# Nanobody variants against SdhE

The target is the FAD assembly factor SdhE from Granulosicoccus.

Target sequence: MNVEAEKLSKLRWRCRRGMRELDQAMRAYLDDHYVAASADEQALFEELQDLQDPDLFKLISGKAKEARYQIILDKMSFTLASRT

Starting nanobody, numbered sequentially: QVQLQESGGGSVQAGGSLRLSCVASGSDISKLLMDWYRQAPGKQRELVAGIVTRDHLLYGDFVKGRFTISRDNAKNTVYLQMDSLKPEDTAVYYCAALDFSRYKGIQTYWGHGTQVTVSS

Folding the sequences together gives this model.
Amino acid sequence: MNVEAEKLSKLRWRCRRGMRELDQAMRAYLDDHYVAASADEQALFEELQDLQDPDLFKLISGKAKEARYQIILDKMSFTLASRT
Amino acid sequence: QVQLQESGGGSVQAGGSLRLSCVASGSDISKLLMDWYRQAPGKQRELVAGIVTRDHLLYGDFVKGRFTISRDNAKNTVYLQMDSLKPEDTAVYYCAALDFSRYKGIQTYWGHGTQVTVSS
């Protein structure tokens, strides 16, 4: 398994946060957007994965607004809406 | 408490350059997520640039390669080099620091801003 496949496997594993909303949003972005995203956006997604679950939940749910993440958060919202 | 002080703003002709500085106190910038924003009158505050990692940076679409964010951890300072300035770059520029405290959640600290004015 090559280095990129190992990285994707780790990222997919880290999408399992134990909260349905977080799991769904993180997996949706990874499945639909991550591989095609720029290296800078990929690094930003990885930064999001490093956040504590309460902070991540506030951002994904819209309870907190941080413009630096908006490009990823918009894609998560669109992906979830499309699947529902 | 994190405090941020911007400097380096001023008036320049279109095509000119400015270098903004943001000195932080109260915490090491290596522990913070550091961004630059701007706000023109009557407009929403918008992301200009941000640091994700040493090798990965964020820029607003309008930057189009004209601006460069950087930092010097030893001086606890973040910079914004602005080249090829246009009149539409006229705005107040703000330094921002995001601190992800496990006890307080996401904390955003703002500088007071520095005016950049670009004449035709």
């Amino acid at each position: 398994m090559n280095v990129e496949a190992e990285k994707l496997s780790k990222l997919r594993w880290r999408c399992r946060r134990g909260m349905r909303e977080l799991d769904q949003a993180m997996r949706a972005y990874l499945d639909d957007h991550y591989v095609a995203a720029s290296a800078d956006e990929q690094a930003l997604f990885e930064e999001l994965q490093d956040l504590q679950d309460p902070d991540l939940f506030k951002l994904i749910s819209g309870k907190a607004k941080e413009a630096r993440y908006q490009i990823i958060l918009d894609k998560m919202s669109f992906t979830l809406a499309s699947r529902t | 408490q994190v405090q941020l002080q911007e400097s380096g703003g001023g008036s320049v002709q279109a095509g000119g350059s400015l270098r903004l500085s943001c000195v932080a106190s109260g915490s090491d910038i290596s522990k913070l997520l550091m961004d630059w924003y701007r706000q023109a009158p009557g407009k929403q505050r918008e992301l200009v640039a941000g640091i994700v990692t040493r090798d990965h940076l964020l820029y607003g679409d309008f930057v189009k390669g004209r601006f460069t964010i950087s930092r010097d951890n030893a001086k606890n300072t973040v910079y914004l080099q602005m080249d090829s300035l246009k009149p539409e770059d006229t705005a107040v520029y703000y330094c921002a620091a995001l601190d992800f405290s496990r006890y307080k959640g996401i904390q955003t600290y703002w500088g007071h801003g520095t005016q950049v004015t670009v004449s035709s």

All structures and binding effects here are model predictions, and none is an experimental finding.

## The CDR3 contact patch

The binder is changed by Phe100Ile/Gly105Pro/Ile106Met. What follows for predicted binding is enhancement. Met106 keeps isoleucine's contacts with target Asp55, Leu59 and Glu66 and adds a backbone hydrogen bond to Asp55. Ile100 retains target Leu51 but loses Tyr69, while position 105 still only grazes Asp55. Flexible methionine may let the loop settle closer, though no swap is isolated. This variant becomes the running best.

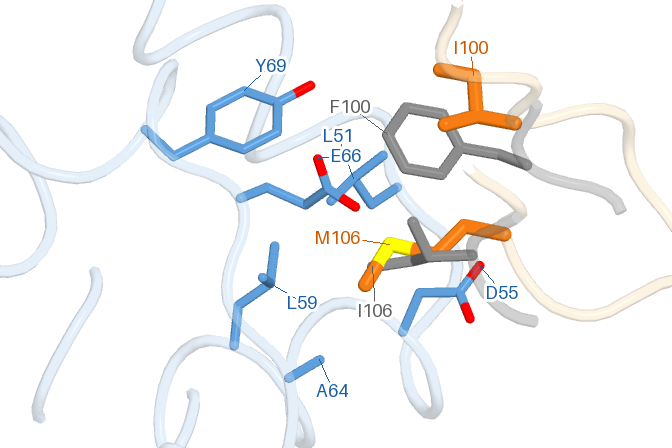
Ile106Met and Phe100Ile near target Leu51, Asp55, Leu59 and Glu66, with old side chains gray, new ones orange and target residues blue. The close-ups each come from a single predicted structure, whose polar contacts are dashed; a bond that most other predictions lack is treated as absent in the text.

## CDR2 and the neighboring loops

With Val52Leu/Leu58Ser/Leu98Arg, the binder is predicted to grip the target far worse. No reliable placement emerges. In the running best, Val52 rests against target Ala43, Leu44 and Glu47, Leu58 against Leu44 and Arg68, and Leu98 against Glu66. Enlarging one side chain beside target Leu44 and shrinking the other may spoil a close nonpolar fit.

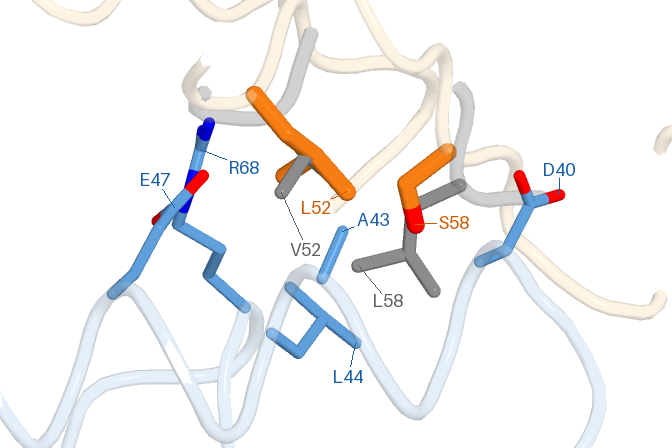
Val52Leu and Leu58Ser near target Ala43, Leu44, Glu47 and Arg68.

For the Val52Asn/His56Met/Leu58Lys variant, binding probably deteriorates sharply. Its position on the target is uncertain. Methionine cannot reproduce His56's hydrogen bond to target Asp40, and polar side chains replace both nonpolar partners of target Leu44. Lys58 could also repel target Arg68.

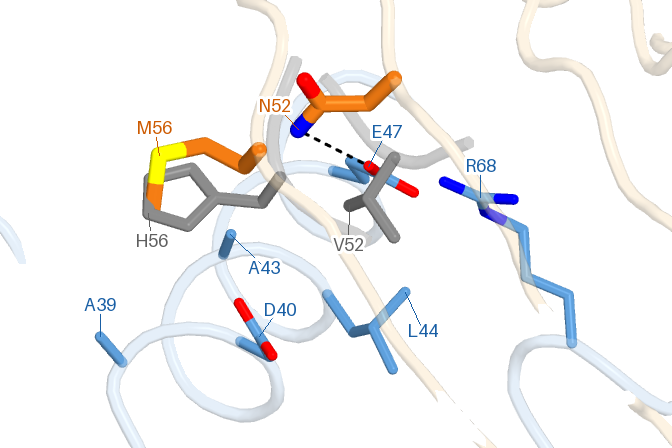
His56Met and Val52Asn near target Asp40, Ala43 and Leu44.

Predicted affinity after Leu33Pro/Ile51Thr/Leu98Val: greatly reduced. There is no dependable complex to inspect. Leu33 had touched target Glu47 and Arg68, while Ile51 hydrogen-bonded to Arg68 through the backbone. Proline may distort CDR1, and the shorter Val98 may not reach target Glu66.

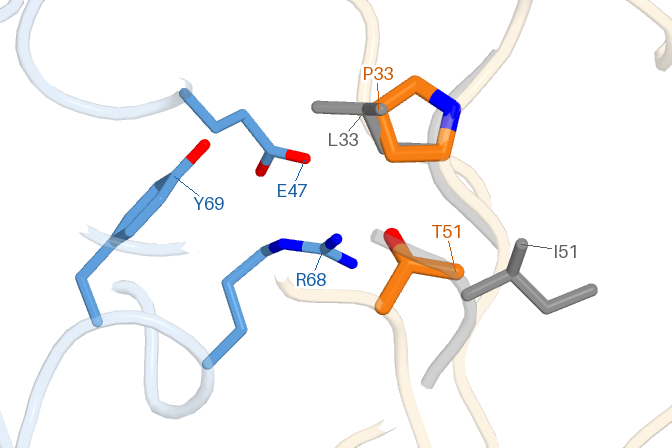
Leu33Pro and Ile51Thr laid onto the earlier pose, near target Glu47, Arg68 and Tyr69.

The swaps Leu58Asp/Ile100Asn/Lys104Arg bring a large predicted impairment. The binder finds no convincing position. Leu58 and Ile100 had covered target Leu44 and Leu51 respectively, and polar replacements are costly to bury against leucine. Lys104 had only a marginal contact with target Asp55.

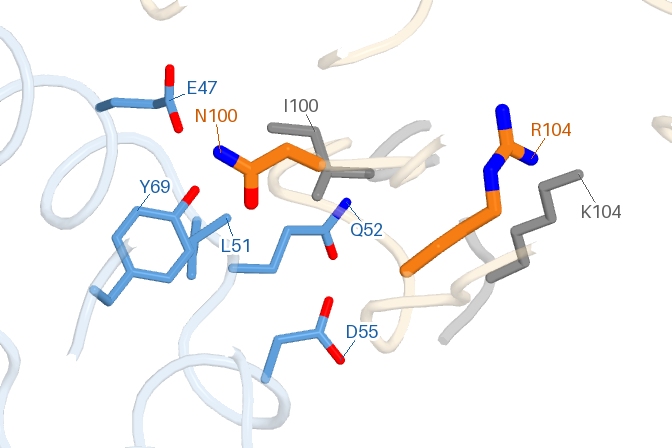
Ile100Asn and Lys104Arg laid onto the earlier pose, near target Leu51, Gln52 and Asp55.

With Ile51Glu/Arg102Gln/Met106Lys, the modelled grip is much weaker. The docking is unresolved. Arg102 had leaned on target Gln52, and Met106 on Asp55, Leu59 and Glu66. Lysine might suit those two acids, but it also brings charge beside target Leu59, and Glu51 may unsettle the binder's own fold.

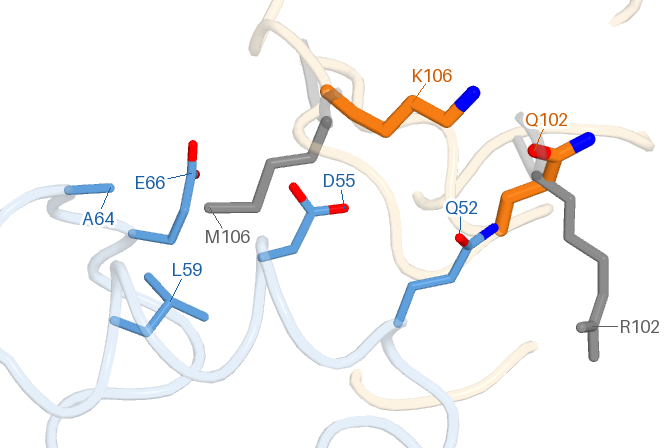
Met106Lys and Arg102Gln laid onto the earlier pose, near target Gln52, Asp55, Leu59 and Glu66.

## Around target Asp40, Glu66 and Arg68

For Leu57Thr/Lys104Ala/Thr108Arg, binding probably improves. Arg108 replaces threonine's hydrogen bond to target Glu66 with a salt bridge, and position 57 goes from brushing target Asp40 to making a backbone hydrogen bond with it. Position 104 remains marginal. The two new bonds plausibly outweigh binder Thr53's loss of contact with target Glu47, and an unfavorable approach of binder Arg54 to target Lys7 also disappears. All three swaps enter the running best.

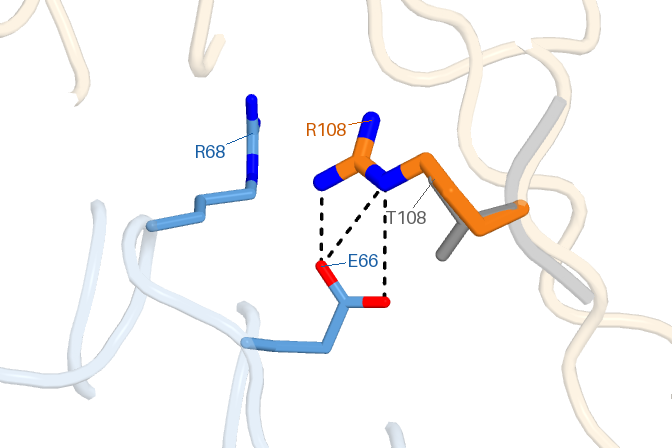
Thr108Arg near target Glu66 and Arg68.

Expected affinity after His56Phe/Pro105Glu: far lower. No binding mode can be trusted. Phenylalanine offers a ring for target Ala39 and Ala43, but lacks the nitrogens that let histidine bond to Asp40. Glu105 removes proline's rigidity and would put a negative charge near target Asp55.

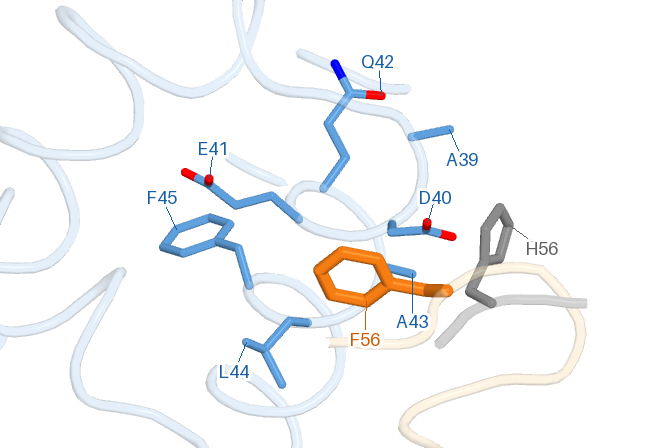
His56Phe laid onto the earlier pose, near target Ala39, Asp40 and Ala43.

The binder is changed by Ile51Phe/Thr57Ser/Tyr103Phe, and a large loss of binding is predicted. Phe51 preserves the backbone hydrogen bond to target Arg68, but Ser57 loses the one to Asp40, and Phe103 gives up a faint contact with target Gln52. Threonine's methyl group may help position the backbone, although these small contact changes do not fully explain the drop.

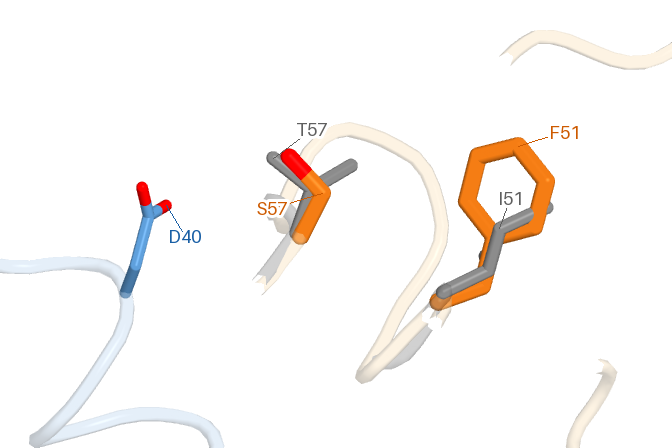
Ile51Phe and Thr57Ser, with target Asp40.

With Ile51Pro/Val52Leu/Leu58Phe, the binder is expected to hold the target far less well. Its placement is doubtful. Proline lacks a backbone NH and could distort the segment that bonds to target Arg68. Leu52 and Phe58 remain nonpolar, but their extra bulk may crowd target Leu44.

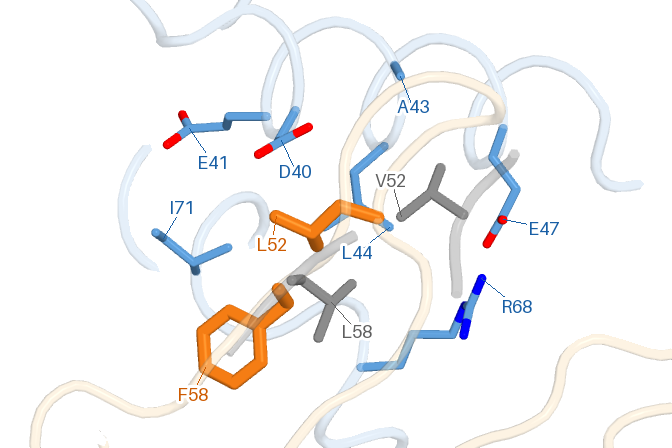
Val52Leu and Leu58Phe laid onto the earlier pose, near target Ala43, Leu44, Glu47 and Arg68.

For Leu33His/Pro105Tyr, binding probably falls steeply. The model settles on no clear arrangement. A polar ring may fit poorly where Leu33 lay against target Glu47 and Arg68. Pro105 scarcely met target Asp55, so any cost there may lie in loop shape.

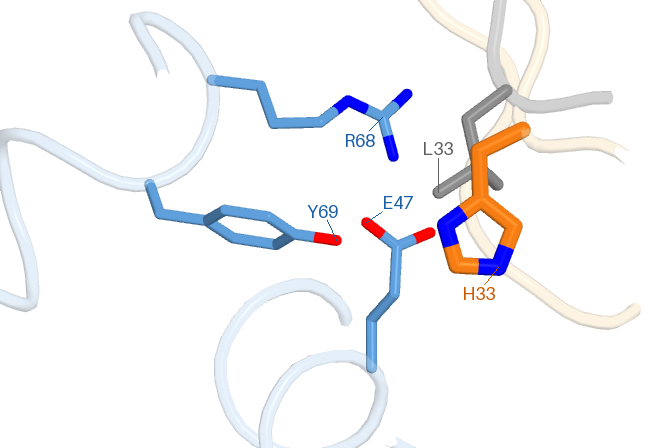
Leu33His near target Glu47, Arg68 and Tyr69.

Predicted affinity after Gly50Glu/Asp55Ser/Thr57Val: much reduced. No credible complex forms. Binder Gly50 and Asp55 had only skimmed target Arg68 and Asp40, respectively. Glutamate could attract Arg68, but may lack room in a glycine's place. Val57 keeps threonine's shape without its hydroxyl, which may help support the backbone bond to Asp40.

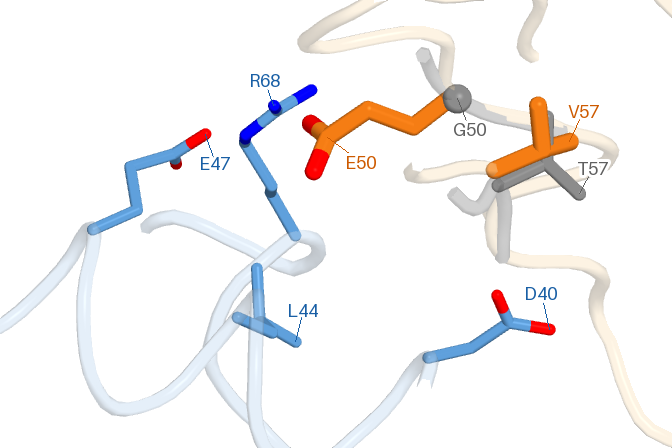
Gly50Glu and Thr57Val laid onto the earlier pose, near target Asp40, Leu44 and Arg68.

The swaps Ile51Tyr/Ser101Met/Pro105Arg lead to severe predicted impairment. The binder's position is again undetermined. Ile51 had reached target Arg68 only through the backbone, and Ser101 and Pro105 made glancing contacts with target Gln52 and Asp55. These contacts explain little, and the larger side chains may instead disturb the loops themselves.

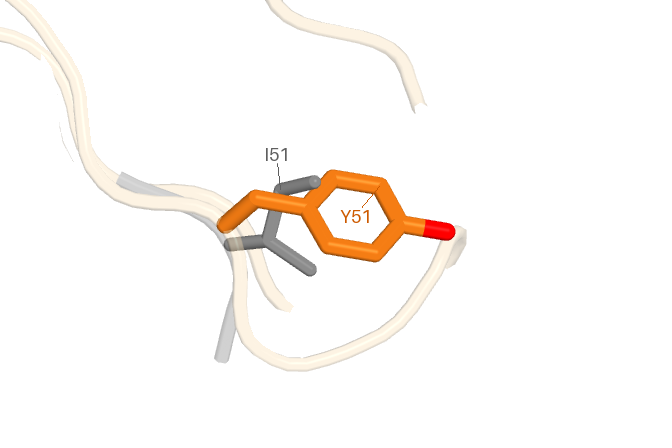
Ile51Tyr laid onto the earlier pose, with no target residue close enough to draw.

With Thr57Leu/Met106Leu/Arg108Thr, the computed grip is far poorer. Restoring the starting residues at 57 and 108 removes the backbone bond to target Asp40 and returns the Glu66 salt bridge to a hydrogen bond. Leu106 touches target Asp55, Leu59 and Glu66 but lacks methionine's backbone bond to Asp55. These losses seem to outweigh gains elsewhere, including a hydrogen bond from binder Tyr37 to the backbone of target Arg68.

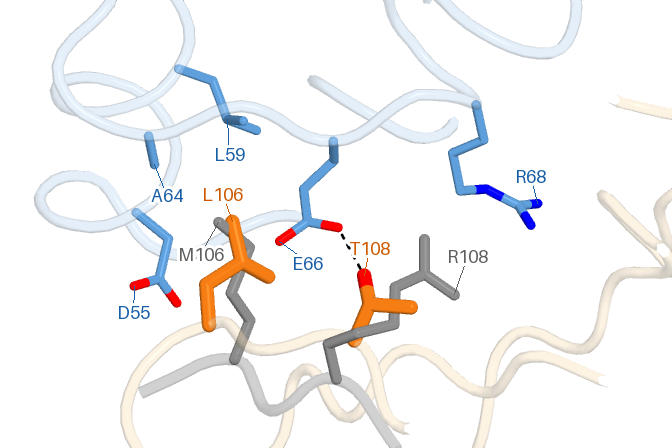
Met106Leu and Arg108Thr near target Asp55, Leu59 and Glu66.

For Asp35Trp/Thr57Asn/Met106His, binding probably worsens greatly. No trustworthy pose results. Tryptophan cannot make Asp35's salt bridge with target Arg68 and needs much more room. The other swaps alter residues that made backbone bonds to target Asp40 and Asp55, so the damage could arise at any of the three sites.

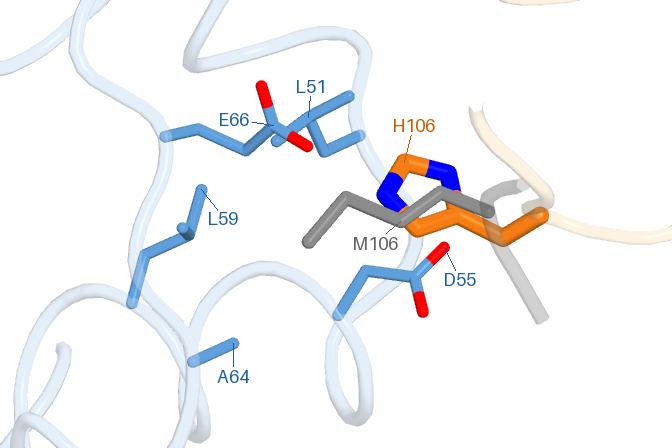
Met106His laid onto the earlier pose, near target Asp55, Leu59 and Glu66.

## The helix from target Ala39 to Asp50

Predicted affinity after Thr53Arg/Asp99Thr: improved. Thr53 had no consistent target contact, whereas Arg53 lies along target Glu47 and Asp50 and forms a salt bridge with Asp50. Position 99 has no lasting contact before or after. Elsewhere, binder Arg54 pairs with target Glu46, Ile100 reaches Glu47, and Ser101 bonds backbone to backbone with Gln52. Both swaps make the binder more positive, which plausibly suits this acidic surface, and both join the running best.

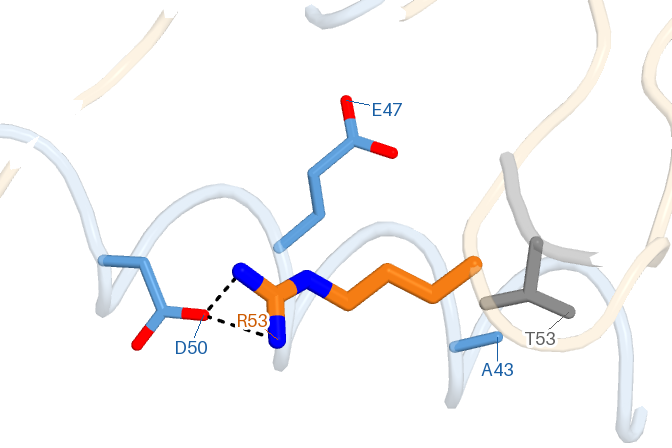
Thr53Arg near target Ala43, Glu47 and Asp50.

The binder is changed by His56Gln/Thr57Ser/Ala104Leu. What follows for predicted binding is impairment. Gln56 still touches target Ala39, Asp40 and Ala43, but neither it nor Ser57 retains a hydrogen bond to Asp40. Leu104 loses the backbone bond that Ala104 now makes to target Gln52. Simple contact apparently does not replace these directional bonds.

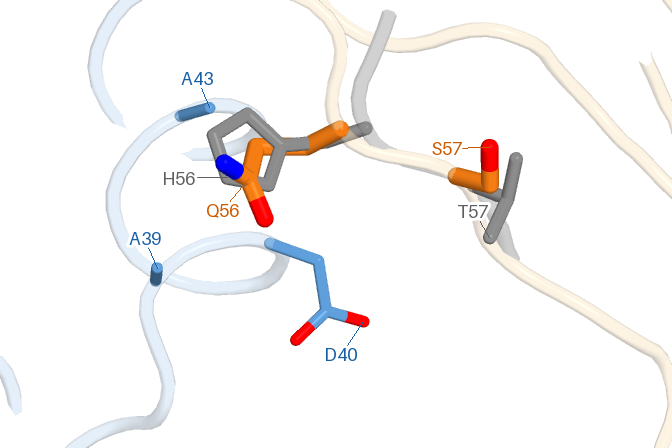
His56Gln and Thr57Ser near target Ala39, Asp40 and Ala43.

With Asp35Glu/Leu58Asn, the binder is predicted to grip far worse. Glu35 keeps the salt bridge with target Arg68, but its longer side chain also approaches the like-charged Glu66. Asn58 still meets target Leu44, now with a polar group. Binder Tyr37, Val52 and Leu98 lose contacts with target Ala67, Leu44 and Glu66, respectively. This suggests a shifted fit, for which a new salt bridge from binder Arg53 to target Glu47 does not compensate.

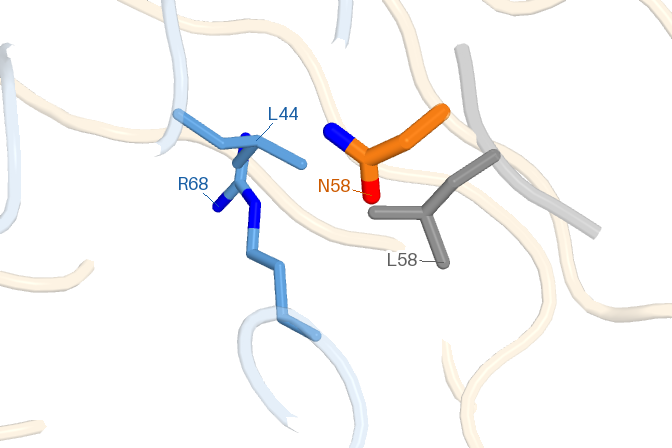
Leu58Asn near target Leu44 and Arg68.

## The assembled interface

The overall best carries Thr53Arg/Leu57Thr/Asp99Thr/Phe100Ile/Lys104Ala/Gly105Pro/Ile106Met/Thr108Arg. Its modelled interface is confident, and it is predicted to bind far better than the starting nanobody.

Final sequence: QVQLQESGGGSVQAGGSLRLSCVASGSDISKLLMDWYRQAPGKQRELVAGIVRRDHTLYGDFVKGRFTISRDNAKNTVYLQMDSLKPEDTAVYYCAALTISRYAPMQRYWGHGTQVTVSS

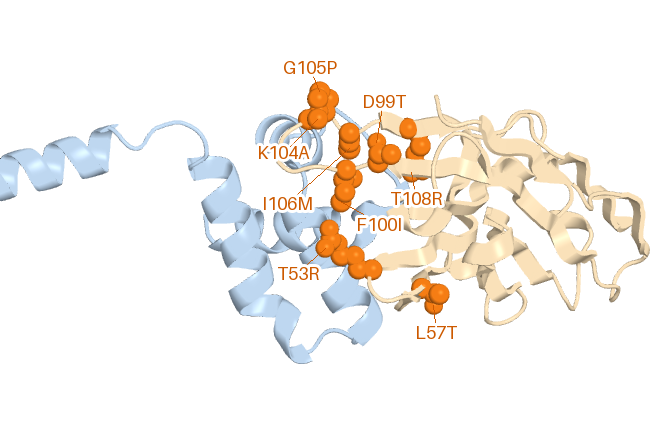
The whole final complex, with the target pale blue, the binder pale orange and side chains that differ from the start as orange spheres.

## What SdhE wants from a binder

The predictions favor positive side chains facing the target's acids: binder Arg53 at Asp50, Arg54 at Glu46 and Arg108 at Glu66. Target Arg68 takes the opposite charge, preferably the short Asp35.

Between these charges, the favored side chains are nonpolar and moderate in size. Binder Val52 and Leu58 cover target Leu44, Ile100 meets Leu51, and flexible Met106 spans Leu51 and Leu59. Binder Leu33 and Leu98 rest against target Glu47 and Glu66, respectively.

Hydrogen bonds complete the fit. Binder His56 and Thr57 hold target Asp40, while backbone bonds link Ile51 to target Arg68, Ser101 and Ala104 to Gln52, Arg102 to Asp50, and Met106 to Asp55.

The predictions argue against polar groups or extra bulk beside target Leu44, against giving up the bonds to Asp40, and against replacing binder Ile51 or Pro105, which may support loop shape. Every variant combines swaps, so these preferences are inferences from groups of changes.